# Substitutions in a minibinder against HmoA

We start with a 91-residue helical minibinder that has no well-defined position on its target, the heme-degrading monooxygenase HmoA from Streptomycetaceae. Every structure and effect you will meet comes from a structure prediction model, and real binding may differ.

Here is the target: MVLEIAAMEIRAGAEDEFTAAYAEVRRSVLTHPGVHEIRLVRGVESTSRFMLLVEWEDVSTHEKFRQSEQFQTWRWTLAPYLAAPSQGEHYRDV

And here is the starting binder: SMLERFLEVLRENPDSPDAPERLRELVREVKRNGGREEQVEVLIAVARRIQKLARKARREGDEKAYEILTELLEILMENFEDVLEEKSDFF

Modelled complex:
Amino acid sequence: MVLEIAAMEIRAGAEDEFTAAYAEVRRSVLTHPGVHEIRLVRGVESTSRFMLLVEWEDVSTHEKFRQSEQFQTWRWTLAPYLAAPSQGEHYRDV
Amino acid sequence: SMLERFLEVLRENPDSPDAPERLRELVREVKRNGGREEQVEVLIAVARRIQKLARKARREGDEKAYEILTELLEILMENFEDVLEEKSDFF
Repeated sequence: MVLEIAAMEIRAGAEDEFTAAYAEVRRSVLTHPGVHEIRLVRGVESTSRFMLLVEWEDVSTHEKFRQSEQFQTWRWTLAPYLAAPSQGEHYRDV
Repeated sequence: SMLERFLEVLRENPDSPDAPERLRELVREVKRNGGREEQVEVLIAVARRIQKLARKARREGDEKAYEILTELLEILMENFEDVLEEKSDFF
């Protein structure tokens, strides 16, 4: 299993809407094969900063998800809230 | 504003057969006269309303509304891909 971490800057003033939009679409991501967990956390010091944490079975599972209808729904629902481009990277436990 | 008018009409009549053309008119206006920030605002507001109404239509078995709302989502995706590509590494 791998952990994806994506740091995001959300448009100032849109953070609560972003959180609500995430809540509406997160279940569809969890139903995709090989998604083990998804979490969204919000910065305490910087309240417009968020971190998305996704446990994937492997990197290829994430790549397959990006080809799915669930990804299209996720993408066009949430990406407009970003104040800047965001990028995820994959990590393993040490 | 055209956005507020569209959202009000859709809330009142989610199965309106005129909704696709009304959305296309809103899209043409914001693409012609709006900057990227306004395009993002329109995309967010419309997508959220459509998704909420589509979930409700599905739960209630309202096939007419679901078909119209699905068409509206397709219009958004066809016309705002450039905005999404600017954020392309999200997720």

We build each mutant on the best design so far, the incumbent, and keep its substitutions only if it takes over that role.

## p.Lys87Glu

We begin in the binder's fourth helix, swapping a positive charge for a negative one. Lys87 has no dependable contacts. Benchmarked against the incumbent, this mutant ranks lower for predicted binding. Its placement stays uncertain, so contacts cannot tell us why.

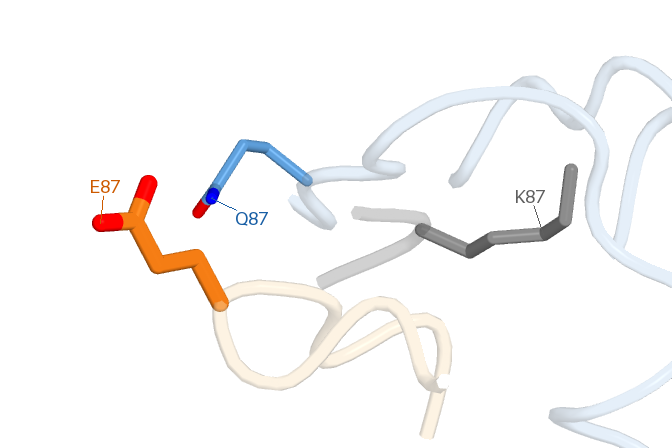
Here p.Lys87Glu appears near target Gln87, with the old binder laid onto the new pose, the old side chain gray, the new one orange and target residues blue. Only one of the repeated predictions is pictured each time, with dashes for its possible hydrogen bonds; the text goes by what most predictions agree on, which may be fewer bonds.

## p.Glu81Gln

In the same helix, we neutralize Glu81, also without a known partner. Seemingly, the mutant's computed affinity is lower than the incumbent's. Again, there is no reliable interface to interpret.

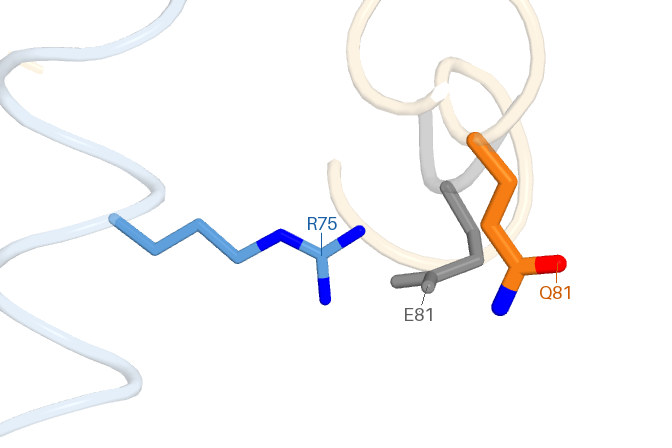
We see p.Glu81Gln with target Arg75.

## p.Ile44Val

Over in the third helix, Ile44, with no established contacts, gives up a carbon. Incorporating this substitution is expected to reduce affinity. The binder still fails to settle, leaving the cause open.

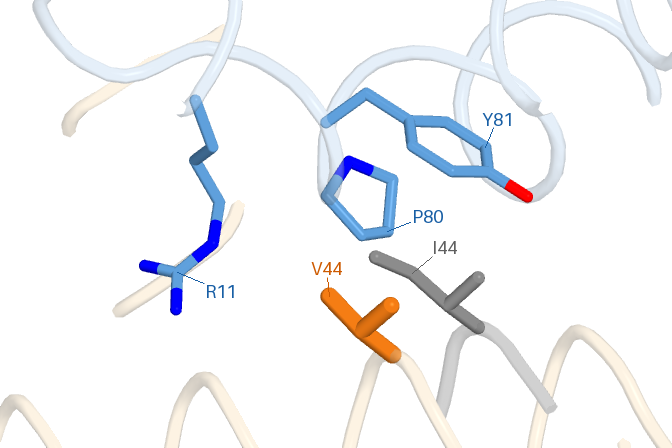
Target Arg11, Pro80 and Tyr81 accompany p.Ile44Val.

## p.Ile44Val + p.Phe91Leu

Now we pair that substitution with an aliphatic replacement for the terminal Phe91. Neither original residue has an assignable partner. Built from the incumbent, this mutant is predicted to be the weaker binder. No clear docking emerges to explain it.

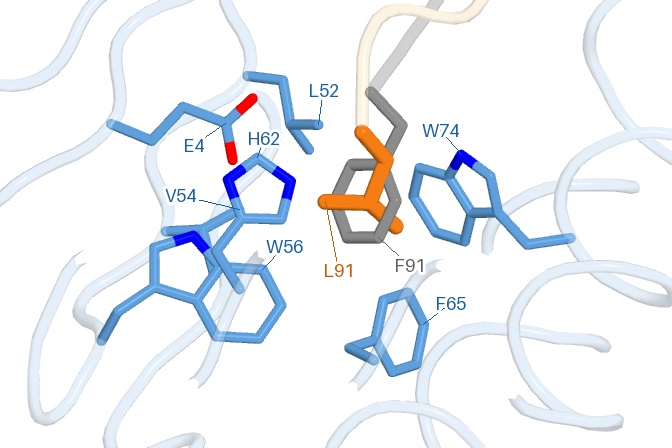
This view shows p.Phe91Leu among target residues including Leu52, His62 and Trp74.

## p.Lys87Ile

We return to the unplaced Lys87 and make it hydrophobic. Against the incumbent, the mutant ranks higher for predicted binding. A defined pose appears, with Ile87 resting on target Ala79. That small nonpolar patch probably suits isoleucine better than either charged side chain. We carry it forward.

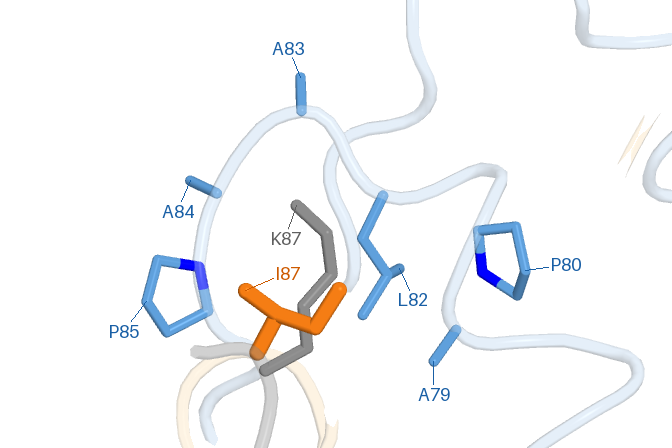
Here is p.Lys87Ile beside target Ala79, Pro80 and Leu82.

## p.Arg48Trp + p.Arg58Lys

In the third helix, Arg48 forms a salt bridge with target Glu17 and leans on target Tyr81, while Arg58 grazes target Glu24. The mutant's modelled affinity appears far lower than the incumbent's. The pose becomes unreliable. Tryptophan is bulky and cannot replace the charge pairing, a plausible cause, though Lys58 may contribute.

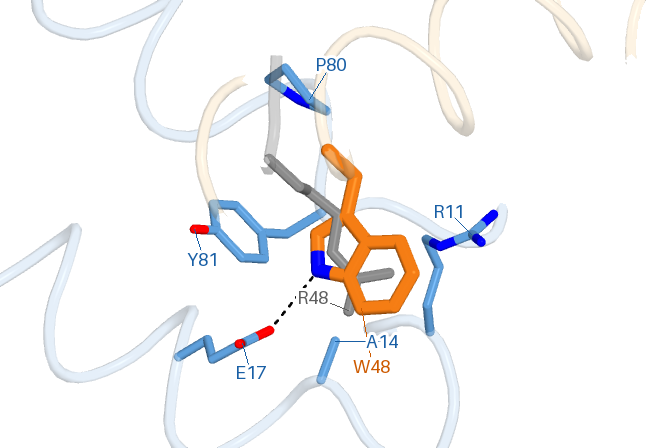
We see p.Arg48Trp with target Glu17, Pro80 and Tyr81.

## p.Leu76Ala + p.Phe80Asp

Both positions face target Trp76 from the fourth helix: the binder's Leu76 presses against it, and Phe80 just brushes it. Incorporating the pair is predicted to reduce affinity sharply. The binder loses its footing, perhaps because shrinking one side chain and charging the other strips the indole ring of its nonpolar cover.

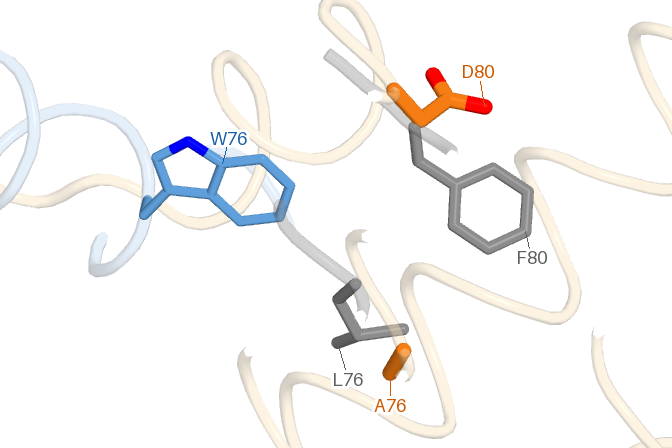
Target Trp76 is shown with p.Leu76Ala + p.Phe80Asp, the mutant laid onto the earlier pose.

## p.Met77Val + p.Glu81Asp

Along that helix, Met77 lies against target Trp76. Glu81 hydrogen-bonds to the same tryptophan and forms a salt bridge with target Arg75. Relative to its parent, the incumbent, this mutant is expected to be much the weaker binder. No trustworthy pose remains. Both replacements are shorter, so either might fall short of its partners.

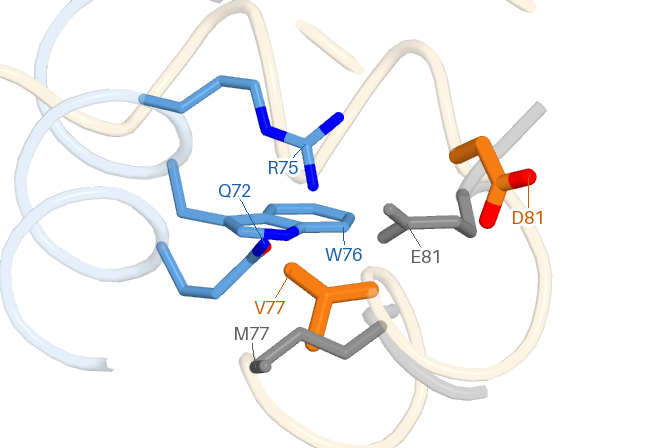
Laid onto the earlier pose, p.Met77Val + p.Glu81Asp appears with target Gln72, Arg75 and Trp76.

## p.Met77Ala

Here we change only Met77, that neighbor of target Trp76. Benchmarked against the incumbent, the mutant ranks far lower for predicted binding. The docking again becomes uncertain. With valine and alanine both in view, we can infer that methionine's long, flexible side chain helps reach the ring.

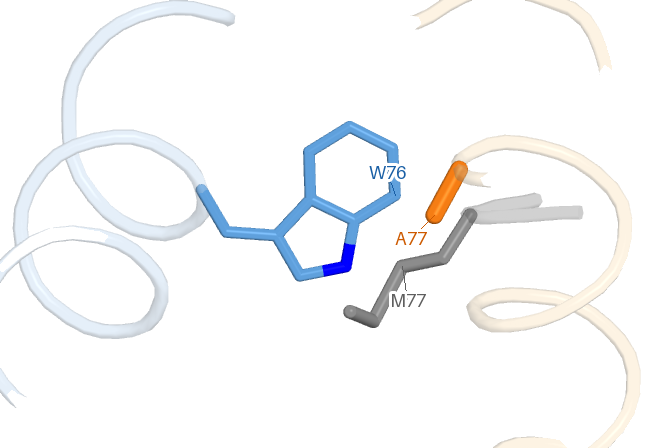
This is p.Met77Ala next to target Trp76.

## p.Arg55Lys + p.Glu85Trp

Arg55, in the third helix, lies along target Glu24 and pairs with its charge. Glu85, in the fourth, forms a salt bridge with target Arg75. Computed affinity seems far lower than the incumbent's. The binder has no settled position. Lysine may be a poor stand-in for arginine's broad guanidinium group, or tryptophan may be too large; we cannot separate the two.

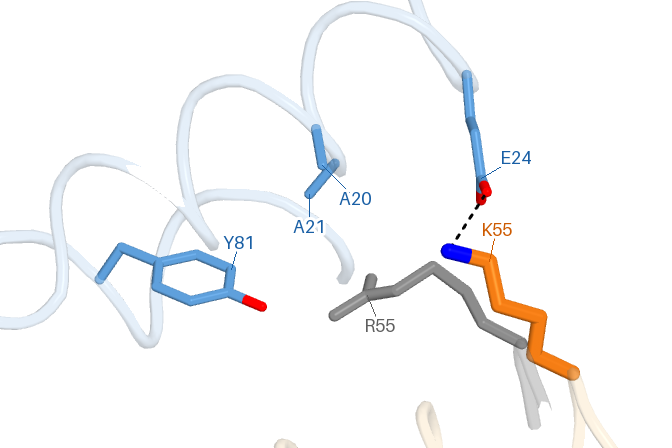
We see p.Arg55Lys with target Ala20, Ala21 and Glu24.

## p.Leu43Met

Leu43 meets target Trp76 from the third helix. Incorporating methionine is predicted to leave affinity about the same. Met43 keeps the contact, and the binder's Phe90 picks up target Gln87. Either nonpolar side chain apparently serves, and the incumbent stays.

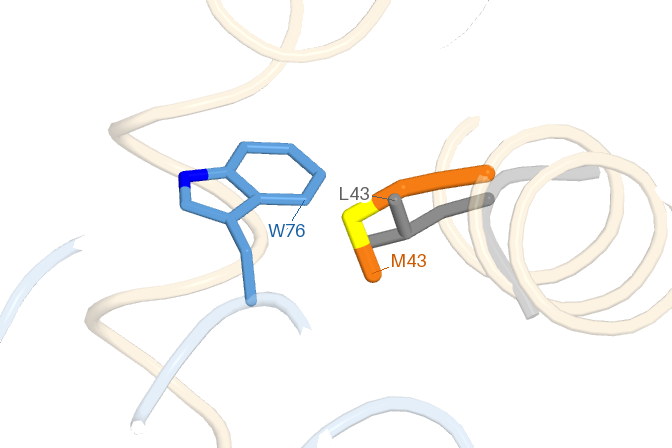
Here p.Leu43Met sits by target Trp76.

## p.Leu84Ile + p.Glu85Met

In the fourth helix, Leu84 nestles against target Arg75, Trp76 and Ala79, beside Glu85 and its salt bridge to Arg75. Built from the incumbent, this mutant is predicted to be a far stronger binder.

Ile84 keeps the same partners, while Met85 only skims Arg75. The binder's Glu81 also loses its bridge to Arg75, Asp89 its backbone hydrogen bond to target Arg66, and Phe90 its contact with target Gly88. So the contacts do not explain the gain, although a better nonpolar fit is conceivable. We keep both substitutions.

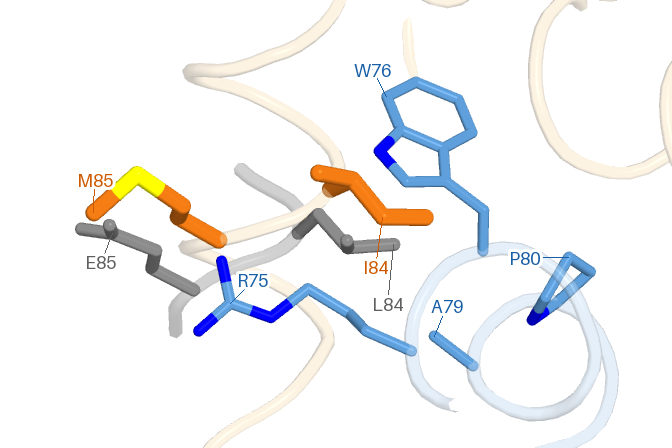
Target Arg75, Trp76, Ala79 and Pro80 frame p.Leu84Ile + p.Glu85Met.

## p.Leu76Ile + p.Asp89Leu

The binder's Leu76 now touches target Trp76 only lightly, and Asp89, in the tail loop, rests on target Pro85. Measured against the incumbent in the model, the mutant ranks far lower for binding. We lose the defined pose. Isoleucine's branching near the backbone may disturb the helix, or leucine may misdirect the tail.

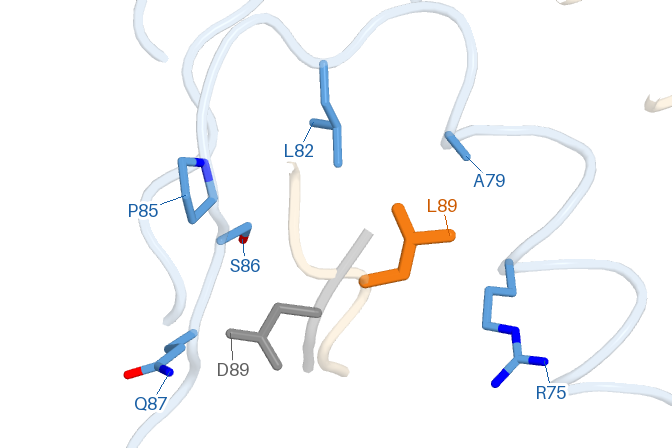
This view shows p.Asp89Leu near target Pro85, Ser86 and Gln87.

## p.Arg48Gln

We revisit Arg48 alone, with its bridge to target Glu17 and its contact with target Tyr81. The mutant's predicted affinity is seemingly far below the incumbent's. Its placement is no longer dependable. Glutamine is shorter and neutral, which suggests that arginine's reach and charge help anchor this helix.

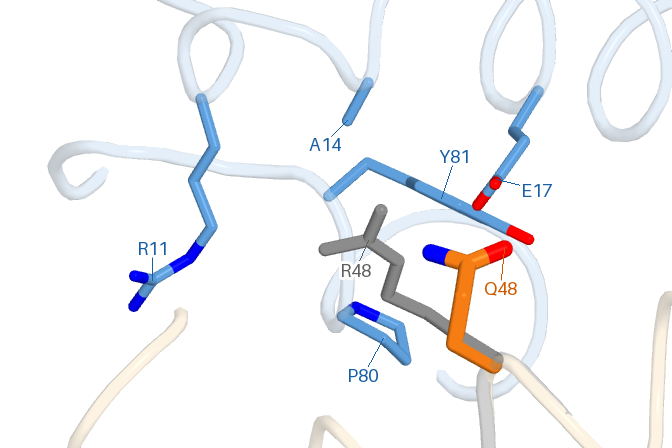
Laid onto the earlier pose, p.Arg48Gln appears with target Glu17, Pro80 and Tyr81.

## p.Phe91Gln

At the tail's tip, Phe91 sits against target Met8 and Trp74, with a backbone hydrogen bond to target His62. Incorporating glutamine is expected to boost affinity. Gln91 instead lies against target Gln87, and the binder's Ile87 regains target Ala79. A polar tip may let the tail settle more comfortably. This is our new incumbent.

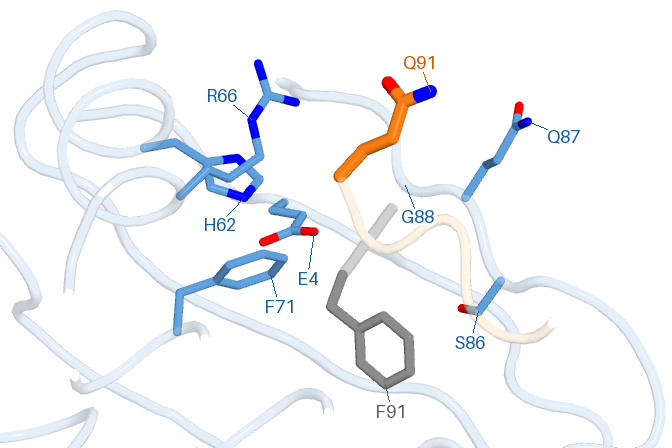
We see p.Phe91Gln among target residues including His62, Ser86 and Gln87.

## p.Asp89Gly + p.Phe90Asp

Staying in the tail, Asp89 brushes target Pro85 and Ser86, while Phe90 rests on target Phe71 and Ser86. Compared with the incumbent it comes from, this mutant is modelled as the stronger binder.

Gly89 keeps those light contacts, and Asp90 hydrogen-bonds, backbone to backbone, with target Ser86 and Gly88. The binder's Met85 settles onto target Arg75, while Gln91 meets target Met8 and hydrogen-bonds to target Trp74. Glycine's flexibility may let the backbones align, but neither substitution is tested alone. Both go forward.

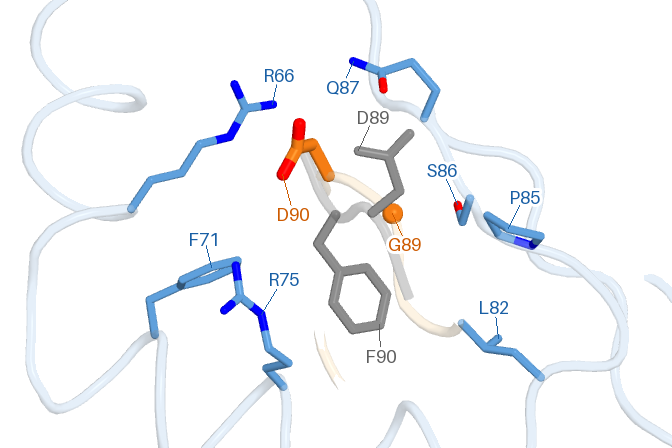
Here p.Asp89Gly + p.Phe90Asp appears with target Phe71, Pro85 and Ser86.

## p.Arg48Ile + p.Lys56Arg

In the third helix, Arg48 bridges to target Glu17 and lies across target Pro80 and Tyr81, whereas Lys56 has no lasting partner. Benchmarked against the incumbent, the mutant ranks lower for predicted binding.

Ile48 holds Pro80 and Tyr81, and the binder's Lys52 takes over Glu17. Arg56 finds no steady contact, and Gln91 leaves target Met8. Packing and a borrowed salt bridge may preserve the pose without matching arginine, which does both jobs.

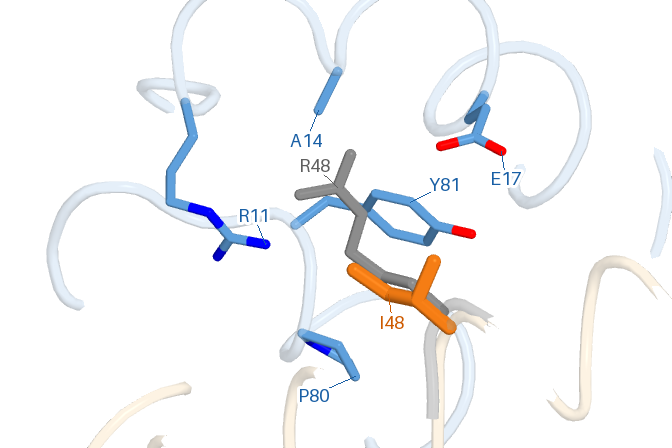
Target Glu17, Pro80 and Tyr81 surround p.Arg48Ile.

## The design we end with

Our best design carries p.Leu84Ile + p.Glu85Met + p.Lys87Ile + p.Asp89Gly + p.Phe90Asp + p.Phe91Gln. Its predicted binding is far better than the start's, with a confidently modelled interface.

Its sequence is: SMLERFLEVLRENPDSPDAPERLRELVREVKRNGGREEQVEVLIAVARRIQKLARKARREGDEKAYEILTELLEILMENFEDVIMEISGDQ

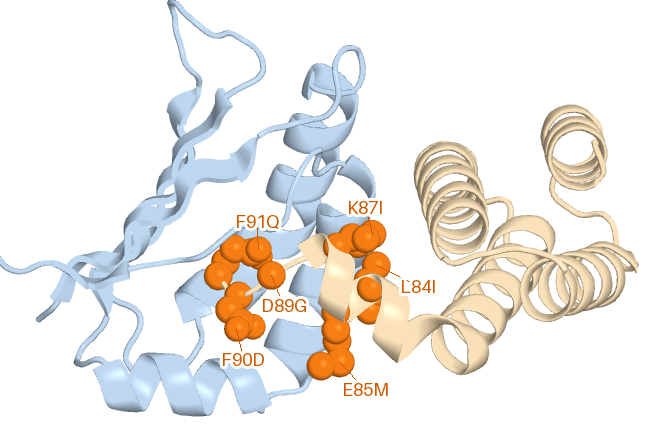
The whole final complex shows the target in pale blue, the binder in pale orange and the side chains that differ from the start as orange spheres.

So what does HmoA want? The predictions favor nonpolar cover for its helical surface: binder Leu43, Leu76 and Met77 around target Trp76, Ile44 and Ala47 on target Pro80, and Ile84, Met85 and Ile87 along target Arg75 and Ala79.

They favor long, positive side chains opposite the target's acids, with binder Arg48 at Glu17, and Arg55 and Arg58 at Glu24. Nearby, binder Gln51 hydrogen-bonds to target Tyr81 and the backbone of target Thr77. They also favor a flexible, polar tail that pairs its backbone with target Ser86 and Gly88 and offers a glutamine to target Trp74.

They argue against shortening the side chains around target Trp76, particularly binder Met77, against replacing binder Arg48, and against a charge at binder position 87.